# Mutating a nanobody against a bacterial pleckstrin homology domain

The surface covered by this nanobody had two neighbouring parts: an exposed β-strand edge, and the end of a short helix with the loop that followed it. They belonged to the target, a bacterial pleckstrin homology domain-containing protein from Bacillota. All structures and binding effects described here were computed predictions, and none was measured in a laboratory.

Target sequence: MTNLSWIFYKEIPVPHDVQELLINGEVAERAFRTVRDVAIFTNKRLIVKDVQGLTGSKVEIYSLPYSSVHMWSTENAGMLDFTSEVELWTRAGNIKIQLKRDINIRTFERLLAEYIL

Starting nanobody: QVQLVESGGGLVQAGGSLRLSCAASGFTGSIEIMRWYRQAPGKEREWVAAIYVASGSIYYADSVKGRFTISRDNAKNTVYLQMNSLKPEDTAVYYCNVLEKITEIKFTLYWGQGTQVTVSA

Structure prediction before any mutation:
């Protein structure tokens, strides 16, 4: 079982170079800045990109098909840390997404529901 | 230790043909998609063709449909691009691109160094 933890800082415009990650019939719709690069919601999956190597000749990505998510939970921001949390239970294990203060948890949860359901 | 070795580029007259090859080796996971991209001088890199290994599905950009054929060697991790009826507009550096599956949710995308194709009028 894999346990992953990601941090999303803010929503950004979809970067142009994302097109190189996509398959035919796939459209990148929303993007969020992460610690290492970017997370992208497409019409098929959530992609989390981690650029490796000096020249960009190797790109590591996590690809989470929406159909692999069995259940998720949300936790609103506390006054002390100003972060909200989403936990996804997936066939690959649990994934935690921390949402920094610029991301509204209710809007984000609605986004998840639209893609997963 | 992953290697993508591209070959087959060169100079050809319009109406001619070239066959590009990309030999992929050193993968520890499974190859999911093999693709060709190209980049003409002063332009962004654009997708040309893709082959999906598991399904066998094949796709082409509109600009090359009917002229280019992508294929792979089932016994080797080698992808080919047969380019027929070449036009000066096809002049570009052609890149091999391979998607490797590492785990159920972790993948790695690799780019080759490219091979030059020049189509003279």
């Amino acid at each position: 079982m894999t346990n992953l933890s990601w941090i999303f800082y803010k929503e950004i415009p979809v970067p142009h170079d994302v097109q190189e990650l996509l398959i035919n019939g796939e459209v990148a719709e929303r993007a969020f800045r992460t610690v290492r690069d970017v997370a992208i919601f497409t019409n098929k999956r959530l992609i989390v990109k981690d650029v490796q190597g000096l020249t960009g000749s190797k790109v590591e990505i996590y690809s989470l098909p929406y159909s692999s998510v069995h259940m998720w939970s949300t936790e609103n921001a506390g006054m002390l840390d100003f972060t909200s949390e989403v936990e996804l239970w997936t066939r690959a294990g649990n994934i935690k997404i921390q949402l920094k203060r610029d991301i509204n948890i209710r809007t984000f949860e609605r986004l998840l529901a639209e893609y997963i359901l | 230790q992953v290697q993508l070795v591209e070959s087959g580029g060169g100079l050809v007259q319009a109406g001619g043909s070239l066959r590009l090859s990309c030999a992929a080796s050193g993968f520890t996971g499974s190859i999911e998609i093999m693709r060709w991209y190209r980049q003409a001088p002063g332009k962004e890199r654009e997708w040309v063709a893709a082959i999906y290994v598991a399904s066998g599905s094949i796709y082409y950009a509109d600009s090359v449909k009917g002229r280019f054929t992508i294929s792979r060697d089932n016994a080797k991790n080698t992808v080919y691009l047969q380019m027929n009826s070449l036009k000066p507009e096809d002049t570009a550096v052609y890149y091999c691109n391979v998607l490797e599956k590492i785990t159920e949710i972790k993948f790695t995308l690799y780019w080759g160094q490219g091979t030059q194709v020049t189509v003279s009028a």

Numbering runs sequentially along each chain and follows no antibody scheme.

In the starting model, the binder's CDR3 loop lay alongside the strand edge. Binder residues I105, F107, L109 and framework W111 made backbone hydrogen bonds with target S63, I61, V59 and S57, respectively. Binder R35, Y37 and R45 gathered around target E20 on the helix, while binder W47, Y52 and Y59 met the target loop at I23 and N24.

## Y110Q

The candidate carrying Y110Q was predicted to fall far short of the starting design. In CDR3, Y110 had packed against target K58, and with glutamine there the binder could not be placed reliably. The ring may have given the lysine's hydrocarbon stem a surface that a flexible amide could not. Tyrosine stayed.

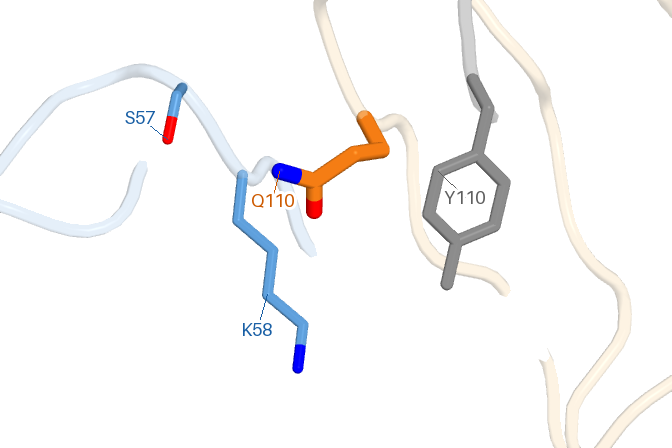
Y110Q beside target S57 and K58, with the old side chain gray, the new one orange and target residues blue. Only one of the repeated predictions is pictured each time, with dashes for its possible hydrogen bonds; the text goes by what most predictions agree on, which may be fewer bonds.

## I105F

Adding I105F was expected to tighten binding. At this CDR3 position, isoleucine had touched target Y62, S63 and A92. Phenylalanine kept the backbone bond to S63 and spread across target P65, S68, R91 and A92, suggesting that its broad nonpolar face suited the patch. Binder E104 also gained a salt bridge with target R91, and binder L109 reached target E20. This became the best design so far.

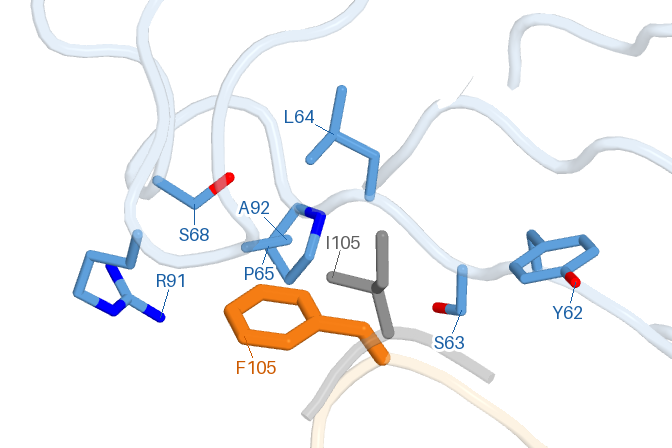
I105F among target Y62, S63, P65, S68, R91 and A92.

## L99Q

The predicted outcome of L99Q for target engagement was essentially no change. In CDR3, L99 had only grazed target I61, and glutamine made no lasting contact, as might be expected of a peripheral position. Some contacts with target L22 and N24 disappeared, while binder W111 gained packing on target S57. The mutation was not kept.

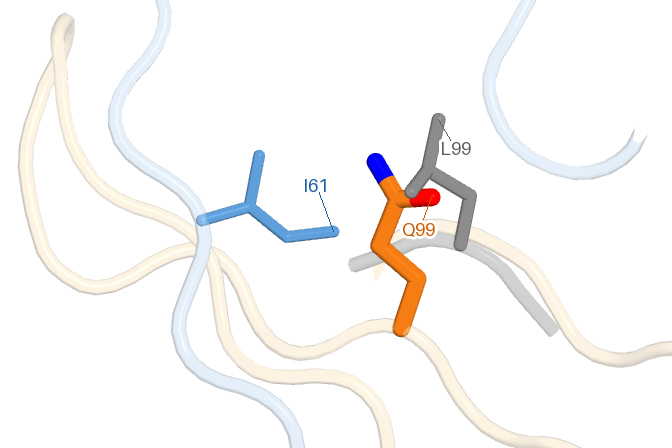
L99Q near target I61.

## F105Y

Against this target, F105Y was computed to be strongly unfavorable. Tyrosine retained the backbone bond to target S63 and the packing on P65 and A92, but lost S68 and R91. Farther away, binder R35, Y52 and Y59 lost contacts with target L22 and N24. The added hydroxyl was perhaps hard to accommodate, and F105 remained.

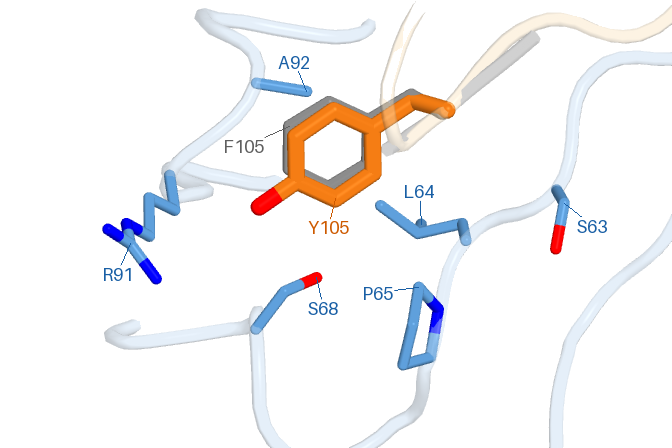
F105Y with target S63, P65, S68, R91 and A92.

## I58T+F105I+F107Y

When I58T+F105I+F107Y was modelled, the binder greatly underperformed the best design so far. Binder position 58, in CDR2, had no stable contact before or after. I105 gave up target P65, S68 and R91, and binder E104 and L109 lost their hold on target R91 and E20. Y107 met target I61 and S63 as phenylalanine had. The loss could not be assigned to any one mutation, and all were dropped.

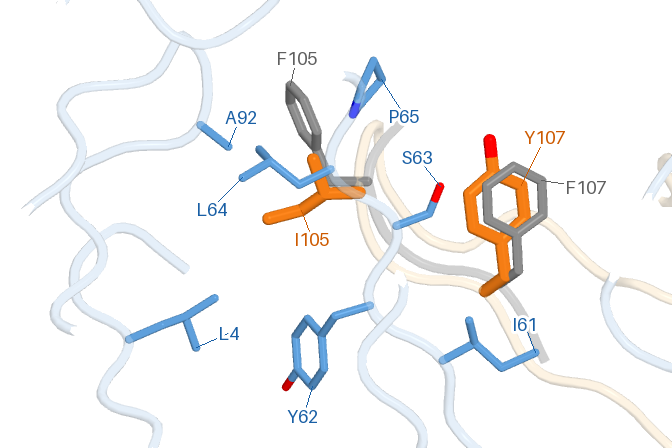
F105I and F107Y alongside target I61, Y62, S63, P65 and A92.

## Y52D+Y59L+F105R

Introducing Y52D+Y59L+F105R was predicted to make binding much weaker. The CDR2 tyrosines had covered the target loop at I23 and N24, and F105 had covered the patch around target A92. Without these rings, no dependable binding arrangement emerged. Arginine near target R91 might also have caused repulsion, though its effect was not isolated. The candidate was set aside.

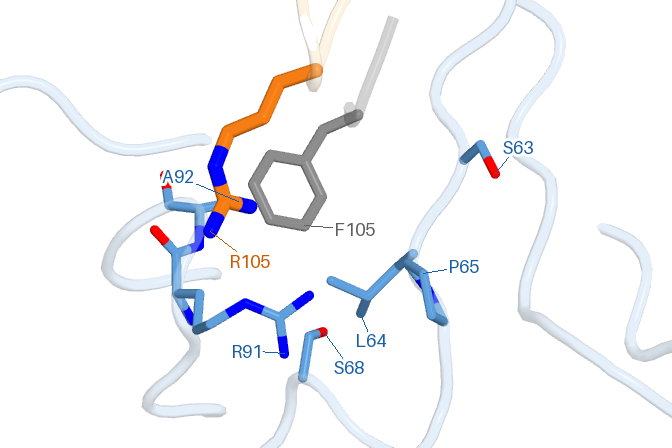
F105R near target P65, R91 and A92, with the variant laid onto the earlier design's pose.

## R35L+F107M+L109F

For R35L+F107M+L109F, the computed outcome was a loss of engagement. In CDR1, R35 had donated hydrogen bonds to the backbone of target E20 and L22, which a leucine side chain cannot do. M107 lost packing on target S63, and F109 moved from target E20 to L21 and I61, though both kept their backbone bonds. Other contacts with target E20 and N24 also disappeared. None of these mutations was carried forward.

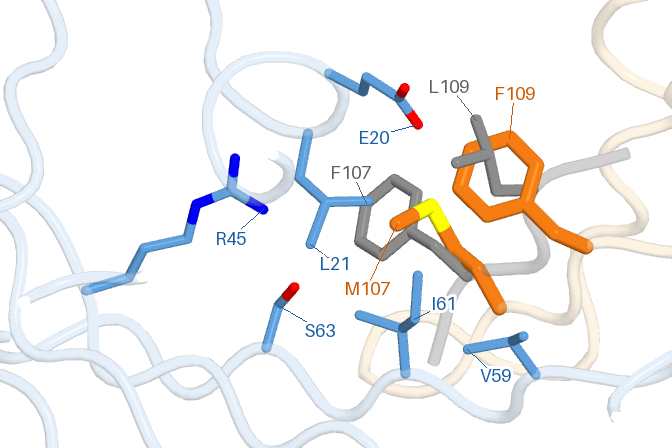
L109F and F107M facing target E20, L21, V59, I61 and S63.

## Y59E+F105W+L109R

Y59E+F105W+L109R was highly unfavorable in the prediction. It placed charges where binder Y59 had rested on target N24 and binder L109 on target E20, and it enlarged the ring at 105. The resulting complex was too uncertain to show which change mattered. The I105F design remained the best so far.

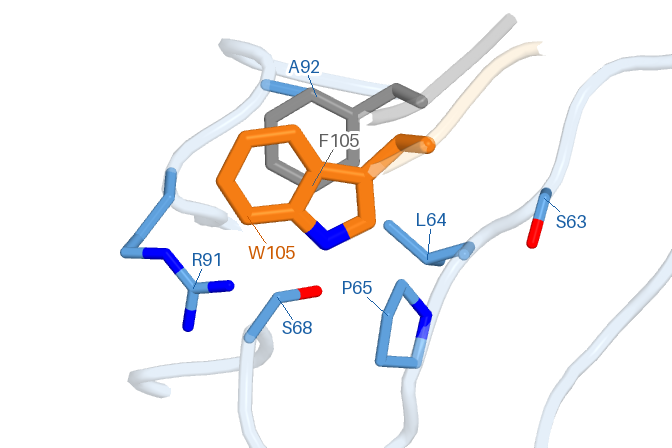
F105W near target P65, R91 and A92, with the variant superimposed on the earlier design's pose.

## F107L

With F107L, the modelled binder outperformed the best design so far. In that design, F107 had bonded to the backbone of target I61 but packed only on S63. Leucine kept the bond and packed on both, while binder F105 gained target L64. A compact, branched side chain seemed to fit this stretch of strand better than a ring. F107L was carried forward with I105F.

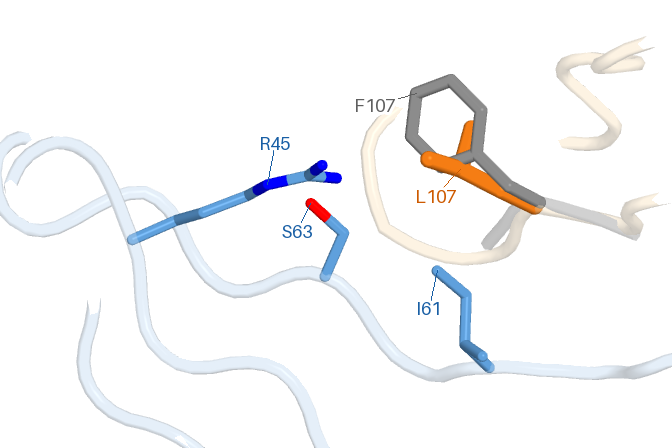
F107L beside target R45, I61 and S63.

## L109W

Adding L109W was expected to weaken binding greatly. Tryptophan kept leucine's backbone bond to target V59 and its packing on E20, and added packing on L21, V59 and I61. However, binder R45 lost its salt bridge to target E20, and binder R35 and Y52 lost hydrogen bonds to target L22 and N24. In this setting, the bulky ring apparently gained local contact at the expense of nearby polar bonds. L109 was retained.

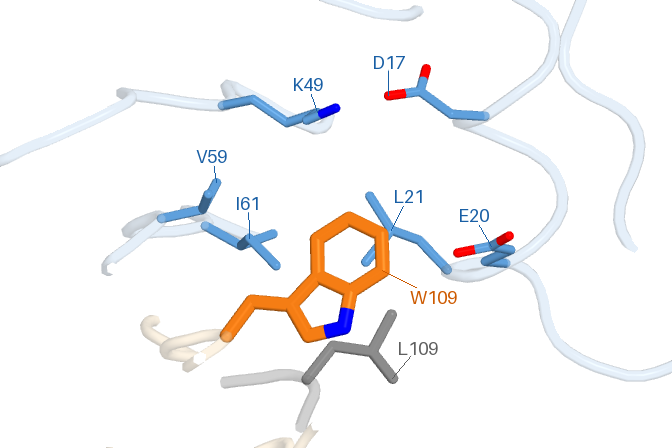
L109W among target E20, L21, V59 and I61.

## L107Y

The modelled result of L107Y was poorer engagement. Tyrosine preserved the backbone bond and the contact with target S63 but no longer packed on I61, and binder F105 lost target L64. This undid the packing gained with leucine, again suggesting that a ring fitted less well. A new hydrogen bond from binder E44 to target H16 did not compensate, and L107 stayed.

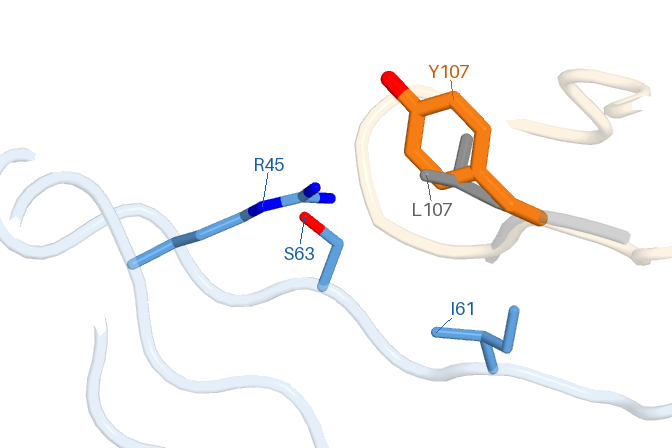
L107Y beside target R45, I61 and S63.

## F105T

F105T was predicted to be very unfavorable for binding. Phenylalanine had spanned target L64, P65, S68, R91 and A92, whereas the threonine candidate could not be positioned with confidence. Threonine is branched like the original isoleucine, but was probably too small and polar for this patch. It was discarded.

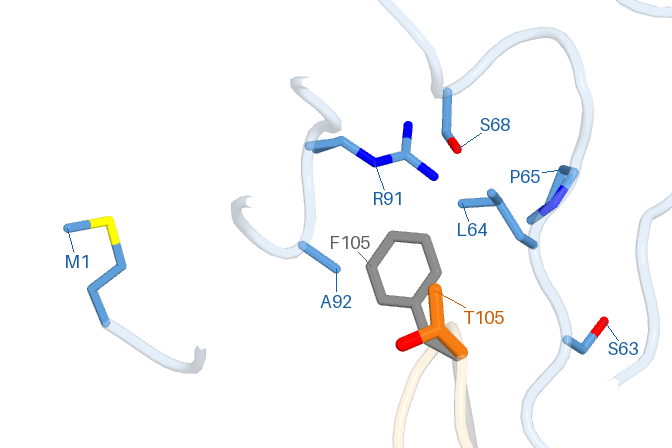
F105T with target L64, P65, S68, R91 and A92.

## Y52F

Assessed in the model, Y52F trailed the best design so far by a wide margin. In CDR2, Y52 had packed on target I23 and N24 and hydrogen-bonded to the N24 backbone. Phenylalanine held none of these contacts, and binder R35, R45 and Y59 lost interactions too. Since only a hydroxyl had been removed, its bond likely anchored the ring against the loop. Y52 was kept.

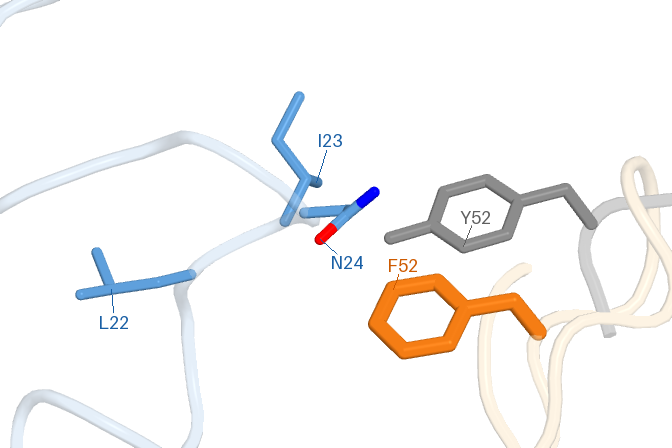
Y52F next to target L22, I23 and N24.

## F105N

Introducing F105N was expected to make binding far weaker. A short amide replaced the ring that had covered target P65, A92 and their neighbours, and no reliable complex was found. As with threonine, the likely cause was a loss of nonpolar surface. The mutation was not adopted.

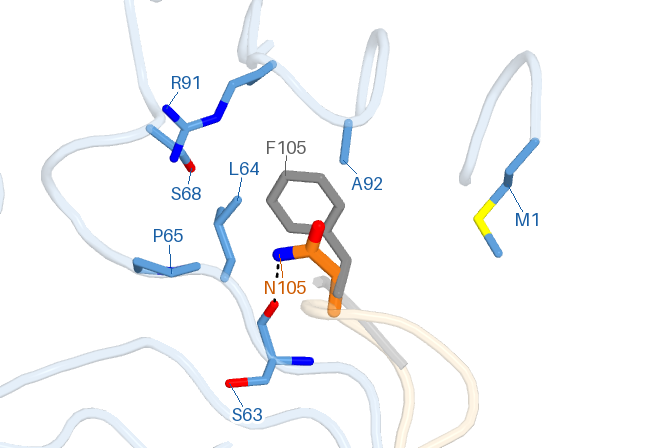
F105N with target L64, P65, S68, R91 and A92.

## L109E

The computed outcome of L109E was a large loss of engagement. Glutamate kept the backbone bond to target V59 but stopped packing on E20, and the binder shifted. Binder R35 lost its bonds to target E20 and L22, and binder R45 lost its salt bridge. Repulsion between the new carboxylate and target E20 was a plausible cause. Leucine remained.

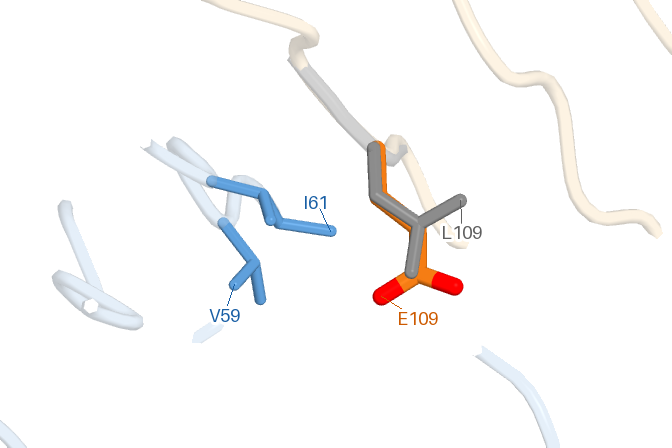
L109E near target V59 and I61, with the old binder laid onto the new pose.

## L107M

For this target, L107M was modelled as strongly unfavorable. Methionine kept the backbone bond and packing with target I61 but lost S63, and binder R35, Y52 and Y59 lost contacts with target L22 and N24. An unbranched chain may have bridged the strand residues less well than leucine, although the local change hardly explained so large a drop. L107 was retained.

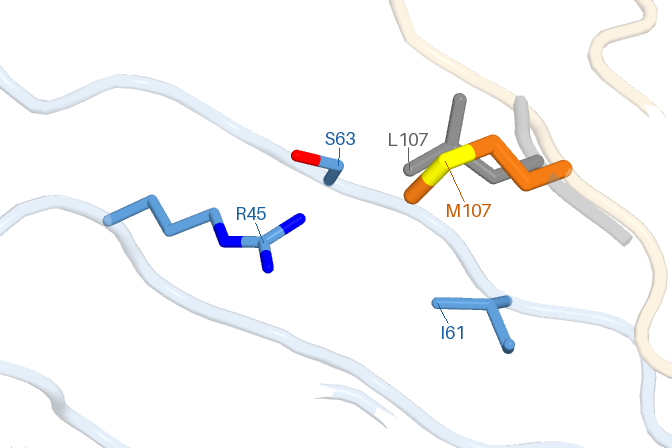
L107M beside target R45, I61 and S63.

## E32K+F105I+L109W

The candidate with E32K+F105I+L109W was predicted to outperform the best design so far. Binder position 32, in CDR1, made no persistent contact with either charge. I105 packed on target Y62 and A92, while W109 packed on target L21 and hydrogen-bonded to its backbone. Both kept their backbone bonds to the strand. Binder E44 gained a hydrogen bond to target H16, and binder W47 and Y52 added contacts with target N24.

L109W alone had fared badly, but here the surrounding polar bonds survived. The accompanying mutations may have let the tryptophan settle differently, though their separate roles were not resolved. All three were kept.

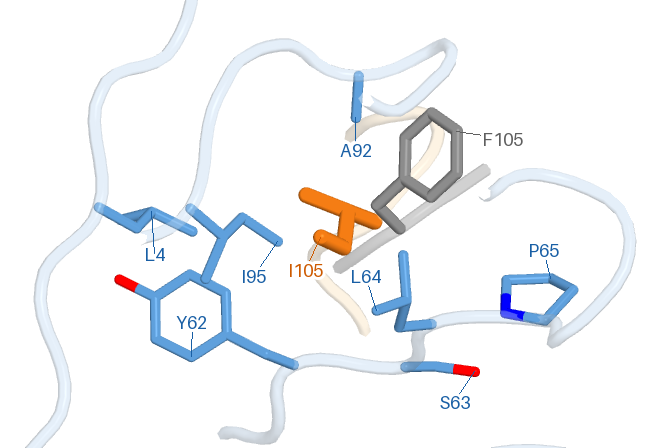
F105I among target Y62, S63, L64, P65 and A92.

## The final design

The last candidate was the best overall, and its predicted binding was far better than that of the start. With position 105 back to isoleucine, its net mutations were E32K+F107L+L109W.

Final nanobody: QVQLVESGGGLVQAGGSLRLSCAASGFTGSIKIMRWYRQAPGKEREWVAAIYVASGSIYYADSVKGRFTISRDNAKNTVYLQMNSLKPEDTAVYYCNVLEKITEIKLTWYWGQGTQVTVSA

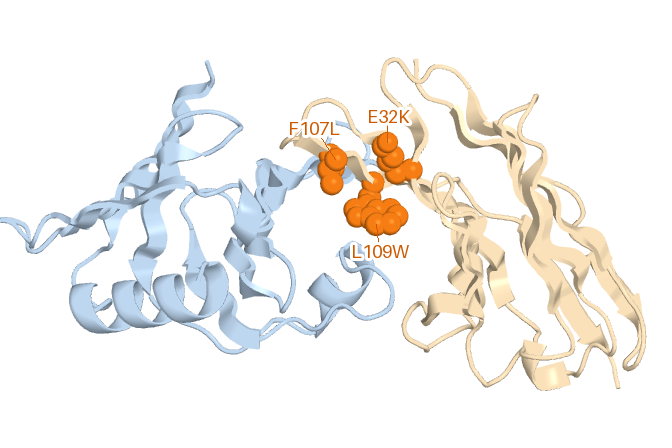
The whole final complex, with the target pale blue, the binder pale orange and side chains that differ from the start as orange spheres.

## What this target wants from a binder

The predictions favored a CDR3 that paired its backbone with the target from S57 to S63 and carried closely fitting side chains. Binder position 105 suited phenylalanine or isoleucine, depending on the other mutations, while tyrosine, threonine and asparagine were costly. Position 107 did best with leucine, which covered target I61 and S63, and less well with rings or methionine. Position 110 favored tyrosine over glutamine against target K58.

At the helix and loop, the predictions favored keeping binder R35 and R45 around target E20, and the hydroxyl of binder Y52 against target N24. Position 109 suited a hydrophobic residue and tolerated negative charge poorly, with tryptophan favored only alongside E32K+F105I. Extra packing there was best avoided when it cost the hydrogen bonds and salt bridge around target E20 to N24.